Side-chain changes in a nanobody against a PepSY domain-containing protein

The target was a PepSY domain-containing protein from Alphaproteobacteria.

Target sequence: MSTAVFGLFSSFGGLVANAQTSDVEDVKNLLAAQVRDQGHTCDEPQSATKEENLSKPDEEVWDLECEDATYRVKLVPDMAAEIEKIE

Starting nanobody, numbered sequentially along the chain: QVQLQESGGGLVQSGGSLRLSCAASRNLSSWIFMGWYRQAPGNQRELVASIDILDNEFYVDSVKGRFTISRDIAENTVYLQMNSLNPEDTAVYYCKGNRLYNGLWRSYWGKGTQVTVSS

In silico complex, binder last:
């Protein structure tokens, strides 16, 4: 007589939500809004990538890819973004 | 109002550990940058560690291997685990966050929490 007591498993492989995908989408939309507010077109934002080699902890540089162009966005504390259009 | 609230500071002996918490009043996903800074009397406030929205971590050389920054999105909190503390770590520790708001890369600071490391 095999009593299989599949007792309470304390070990549970939690499924990690893909919050990173949602976070990147949020950054893309925030940067696009900022770029447009500063007078640039930015048709159909597609992606946002952090340029780690150009960034400092609180002076981040992001490349925002739009259908019309890529915009390099430098975030400087308590200032408007420094935006450069890159082909 | 947007607020950052630190907790977990206190008095600890050299070699000990503390865990600081920074609770944010806004969803962590809206904070592209979060960081811990410290200020000892007579010194300028200096960066200790930071974490960005992609979970990339940065540490100054003086704390590498001893301090660990992390965040918990569900609890809306950023942590600083401080191990192998020494008296040179004594300072007021401040949480900082940055977010895009009203056209600016705005900085928000907590009120600070005292960390004192005795010999």

Every structure described here, and every gain, loss or neutral effect, was estimated by computation rather than measured.

Mutant 1. Our calculations indicated that L100->K, in the binder's CDR3, disfavored complex formation. Leucine had rested against target L30 and Q34. Lysine kept Q34, reached A33 and formed a salt bridge with D37, but left L30. Elsewhere, binder S29 and I32 gained contacts while W105 lost target P77. The new charge pair apparently did not repay the lost nonpolar packing, and the starting design remained the baseline.

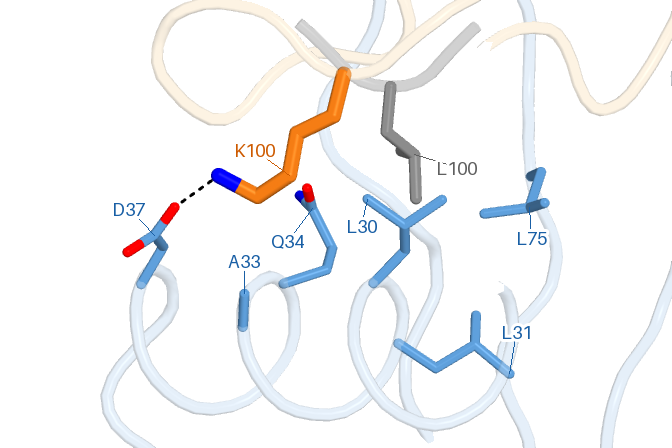
L100->K, with the old side chain in gray, the new one in orange, and target residues including L30, A33, Q34 and D37 in blue. Only one of the repeated predictions is pictured each time, with dashes for its possible hydrogen bonds; the description keeps to bonds found in a majority of the models.

Mutant 2. After I32->F in CDR1, the predicted affinity was higher than the baseline's. Isoleucine had packed only against target W62, whereas phenylalanine also reached the helix residues V27, L30 and L31 and the strand residue L75. The larger ring probably filled a hydrophobic hollow between helix and sheet. Nearby, binder L54 replaced I53 against target D23. This mutant became the baseline.

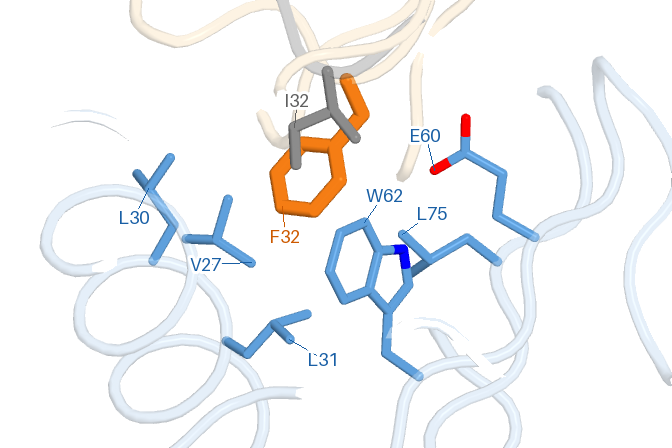
I32->F among target V27, L30, L31, W62 and L75.

Mutant 3. Relative to the baseline, G103->Q in CDR3 made the modelled interaction neither stronger nor weaker. The backbone hydrogen bond to target Q34, which needed no side chain, survived. Glutamine added a contact with target D37 to no evident benefit, and glycine was retained.

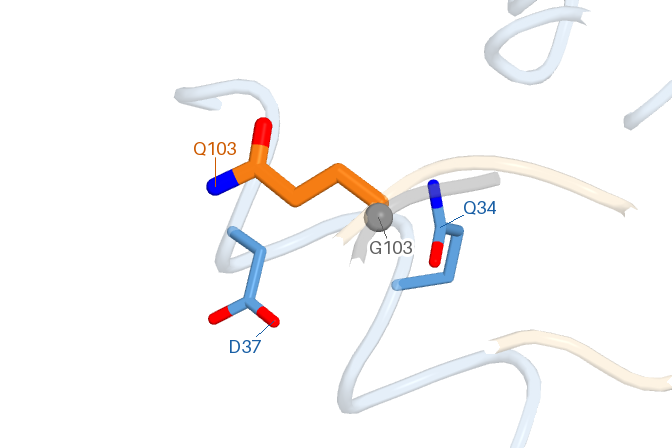
G103->Q beside target Q34 and D37.

Mutant 4. With W105->V in CDR3, computed affinity decreased relative to the baseline. Valine kept the backbone pairing with target D78 and M79 and still met L75, V76 and P77, but lacked tryptophan's reach to D58 and E60. The salt bridge from binder R71 to target D23 also disappeared. A small branched side chain may have underfilled this site, and the change was dropped.

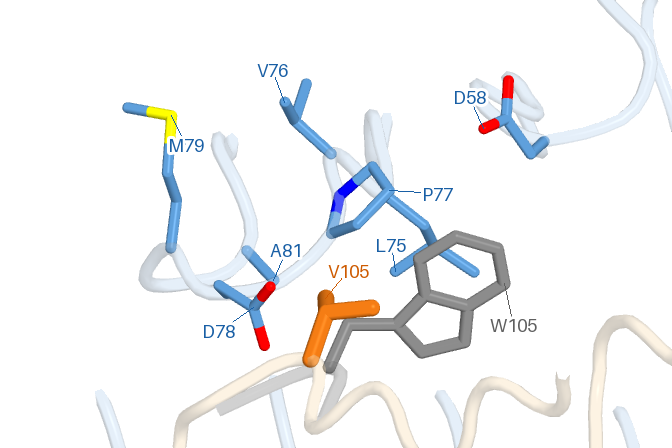
W105->V with target D58, L75, V76, P77, D78 and M79.

Mutant 5. The calculations indicated that N56->L in CDR2 worked against complex formation. Asparagine had hydrogen-bonded to target E52, which leucine only grazed, and binder G103 lost its bond to target Q34. Replacing a hydrogen-bond donor with a hydrocarbon beside a carboxylate was a plausible cause. The baseline kept N56.

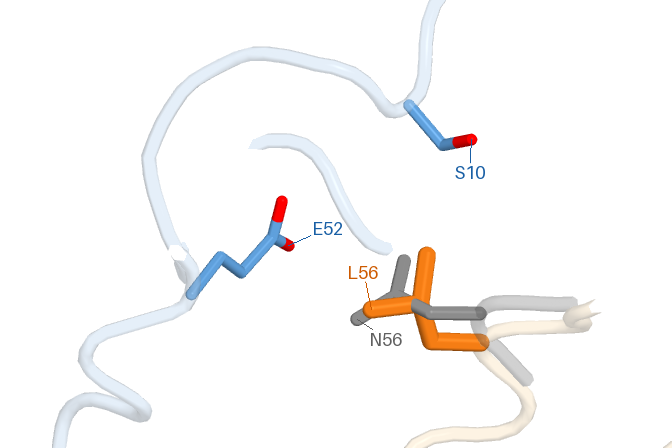
N56->L with target S10 and E52.

Mutant 6. After S29->K in CDR1, the expected affinity was about the same. Serine had brushed target D26, while lysine formed a salt bridge with target D23. Such pairs often yield little once the cost of shedding water and ordering a long side chain is paid, which may have applied here. The change was not kept.

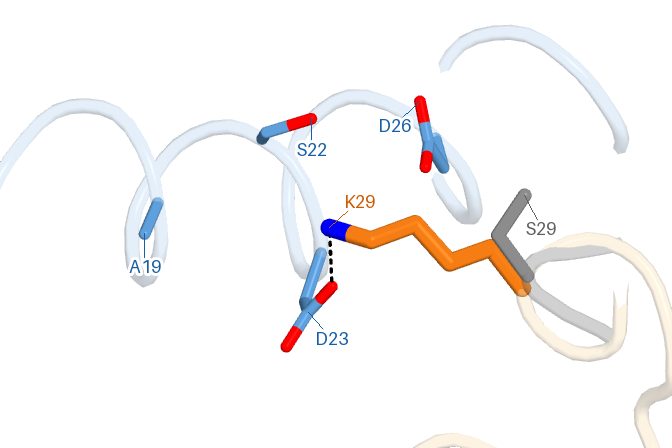
S29->K near target S22, D23 and D26.

Mutant 7. Compared with the baseline, S50->F in CDR2 made the predicted interaction much weaker. The ring turned a marginal contact with target P57 into proper packing, but binder F58 lost its own contact with that proline, and binder F32 lost target V27. A new backbone bond from binder G103 to target A81 did not compensate. The added bulk seemed to displace well-seated neighbors, so serine stayed.

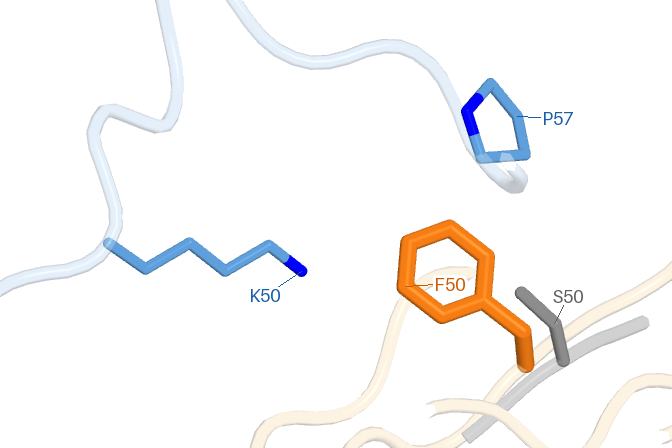
Binder S50->F beside target K50 and P57.

Mutant 8. With W105->F in CDR3, predicted affinity increased over the baseline. Phenylalanine preserved the packing against target L75, V76 and P77 and the backbone bonds with D78 and M79. It gave up target D58 and E60, and binder L54 left target D23 and V24. No added contact explained the gain. Since valine had fared worse with the same partners, a single aromatic ring may simply have fitted best. The baseline now carried I32->F + W105->F.

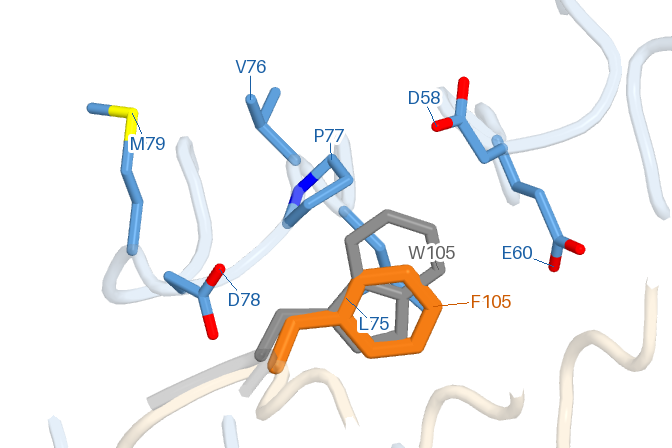
W105->F with target D58, E60 and the stretch from L75 to M79.

Mutant 9. Our calculations indicated that L104->R in CDR3 was roughly neutral toward complex formation. Leucine had lain against target M79 and A80. Arginine kept M79 and exchanged A80 for D78, hydrogen-bonding to its backbone. Its long aliphatic stem probably stood in for leucine, making an even trade. The baseline was unchanged.

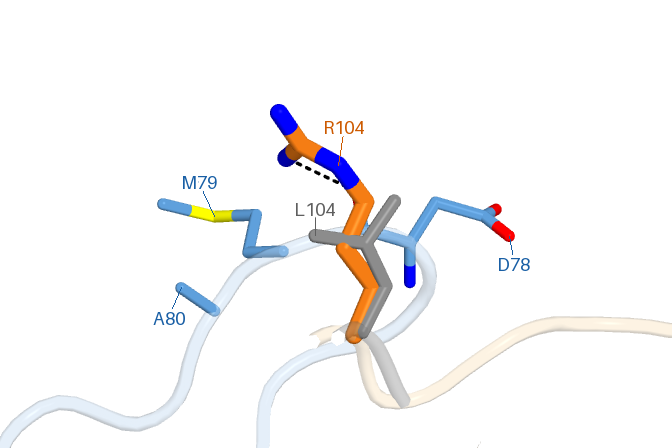
L104->R beside target D78, M79 and A80.

Mutant 10. After S29->N in CDR1, the computed affinity stayed about level. Serine had no stable partner in this baseline, and asparagine only skimmed target D23 and D26. Together with the lysine result, this suggested a peripheral position that contributed little. Serine was retained.

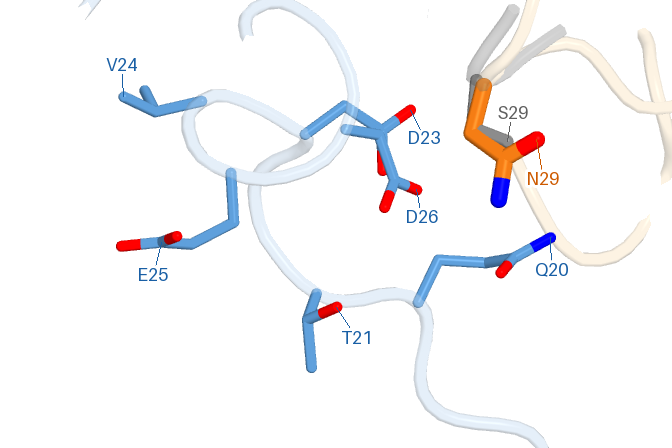
S29->N near target D23, V24, E25 and D26.

Mutant 11. Relative to the baseline, F32->V in CDR1 made the modelled interaction far weaker. Phenylalanine had been seated against target V27, L30, L31, W62 and L75, whereas valine made only glancing contact with L30, E60, W62 and L75. Binder G103 also lost its bond to target Q34. Hydrophobic character without reach appeared insufficient, consistent with the poorer showing of the original isoleucine. F32 stayed.

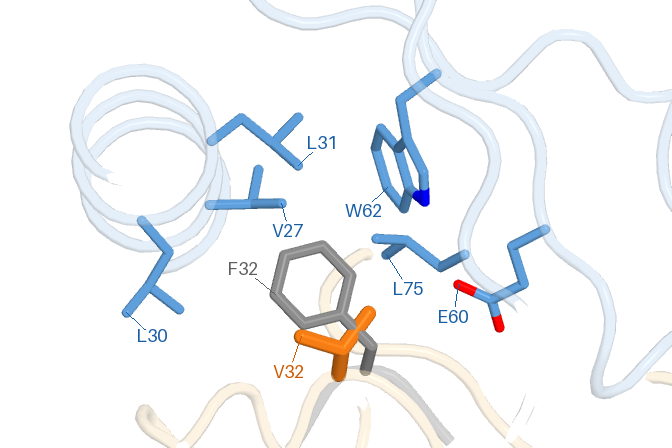
F32->V among target V27, L30, L31, E60, W62 and L75.

Mutant 12. With F105->M in CDR3, expected affinity fell far below the baseline. Methionine met the same target residues, L75, V76 and P77, and kept the backbone bonds to D78 and M79, so its contacts did not explain the loss. Binder D52 did come close to the like-charged target E60. A flexible chain may have been a poor substitute for a flat, rigid ring, and the change was discarded.

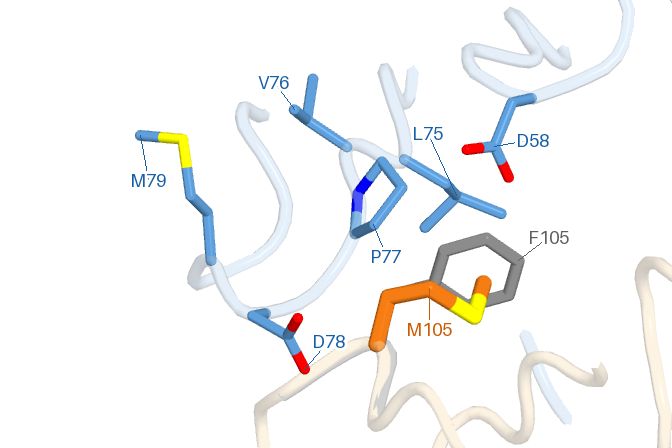
F105->M with target L75, V76, P77, D78 and M79.

Mutant 13. By our calculations, L54->V in CDR2 neither favored nor disfavored the complex appreciably. Both side chains leaned on target W62, so the shorter one apparently supplied enough nonpolar surface at this position. The baseline kept leucine.

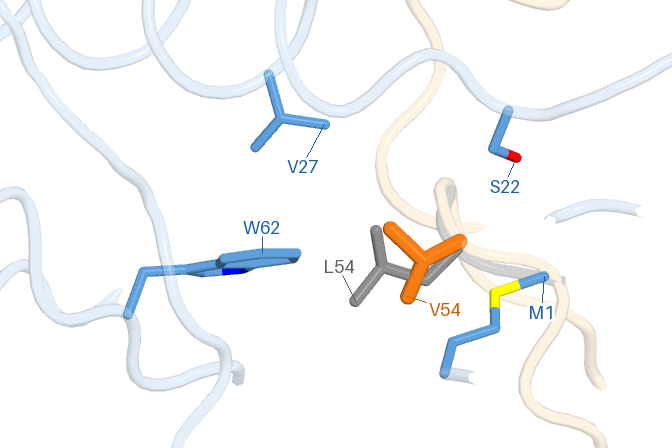
L54->V near target V27 and W62, with the old binder superimposed on the new pose.

Mutant 14. After I53->T in CDR2, the predicted affinity was essentially unchanged. Threonine maintained isoleucine's contacts with target V27 and W62, and binder L100 picked up target L30. Both side chains branch at the beta carbon, which may have let threonine sit similarly despite its hydroxyl. The change was not carried forward.

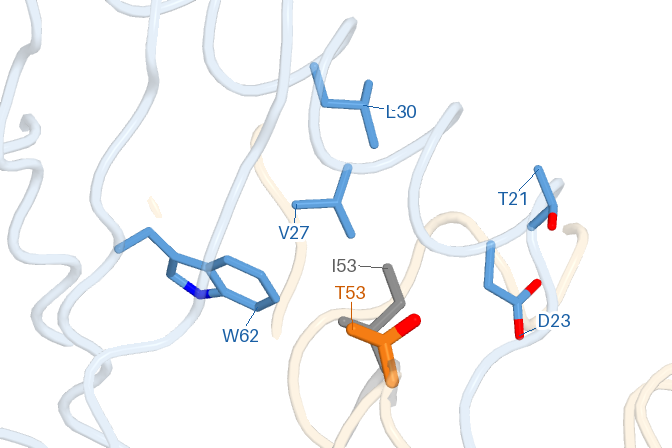
I53->T near target D23, V27, L30 and W62.

Mutant 15. Against the baseline, F105->D in CDR3 made the computed interaction much weaker. The backbone bonds with target D78 and M79 persisted, but the packing against L75, V76 and P77 vanished. Aspartate also brought negative charge to a nonpolar site near target D58 and D78, probably adding desolvation and repulsion costs. Backbone pairing alone seemed inadequate, and F105 was kept.

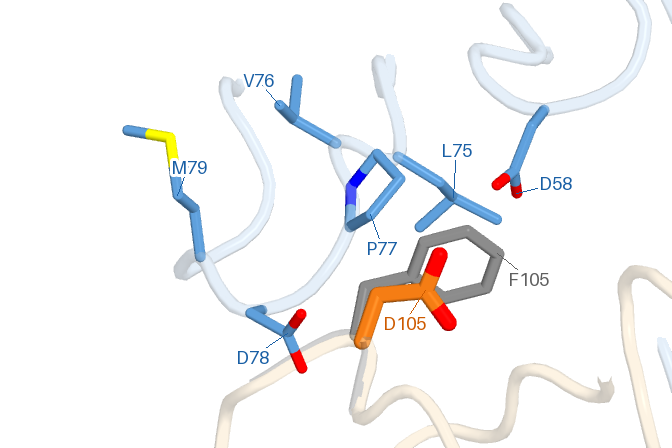
F105->D with target D58 and the stretch from L75 to M79.

Mutant 16. With S30->E in CDR1, modelled affinity roughly matched the baseline. Serine and glutamate alike made only faint contact with target L30. The new charge presumably remained in solvent, and the change was not adopted.

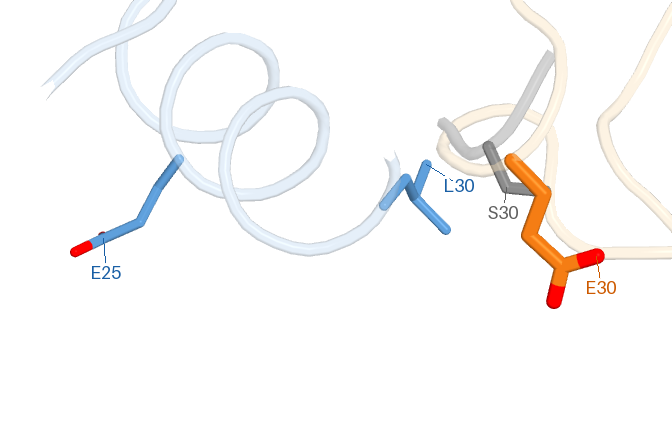
Binder S30->E near target E25 and L30.

Mutant 17. Our calculations indicated that F32->S in CDR1 strongly disfavored complex formation. The mutant could not be placed reliably on the target, so its contacts were unknown. Losing the ring that had joined target V27, L30 and L31 to W62 and L75 was the likely cause, in line with the valine result. The baseline stood.

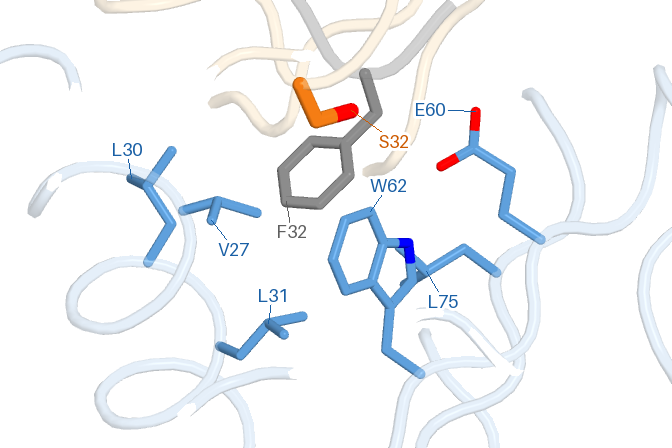
F32->S with target V27, L30, L31, W62 and L75.

The best design overall was mutant 8, carrying I32->F + W105->F. It was predicted to bind far better than the starting nanobody, and its interface was modelled with confidence.

Final sequence: QVQLQESGGGLVQSGGSLRLSCAASRNLSSWFFMGWYRQAPGNQRELVASIDILDNEFYVDSVKGRFTISRDIAENTVYLQMNSLNPEDTAVYYCKGNRLYNGLFRSYWGKGTQVTVSS

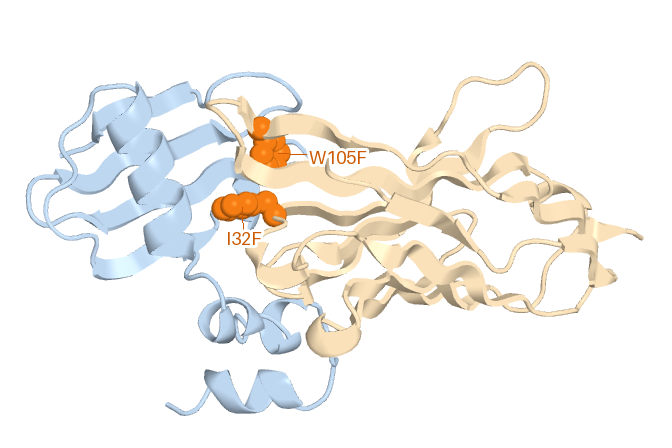
The whole final complex, with the target in pale blue, the binder in pale orange and the side chains from I32->F + W105->F as orange spheres.

The predictions favored a binder with two aromatic anchors. At binder position 32, phenylalanine spanned target V27, L30, L31, W62 and L75, and every smaller residue tried did worse. At binder position 105, phenylalanine lay against target L75, V76 and P77 while its backbone paired with D78 and M79. Tryptophan was less favorable there, and valine, methionine and aspartate were all poor replacements for a ring, suggesting that shape mattered as well as hydrophobicity.

Around these anchors, the predictions favored a small residue at binder position 50, leaving room for F58 on target P57, a hydrogen-bond donor at 56 facing target E52, and leucine over lysine at 100. The final model also held salt bridges from binder D52 to target K50 and from binder K96 to target D58, along with hydrogen bonds from binder S107 to target D78, although those positions were never varied. Binder positions 29, 30, 53, 54, 103 and 104 tolerated the changes tried without benefiting, and neither lysine that added a salt bridge improved predicted binding. Above all, the calculations argued against removing either anchoring ring, putting an acid at 105, or crowding target P57.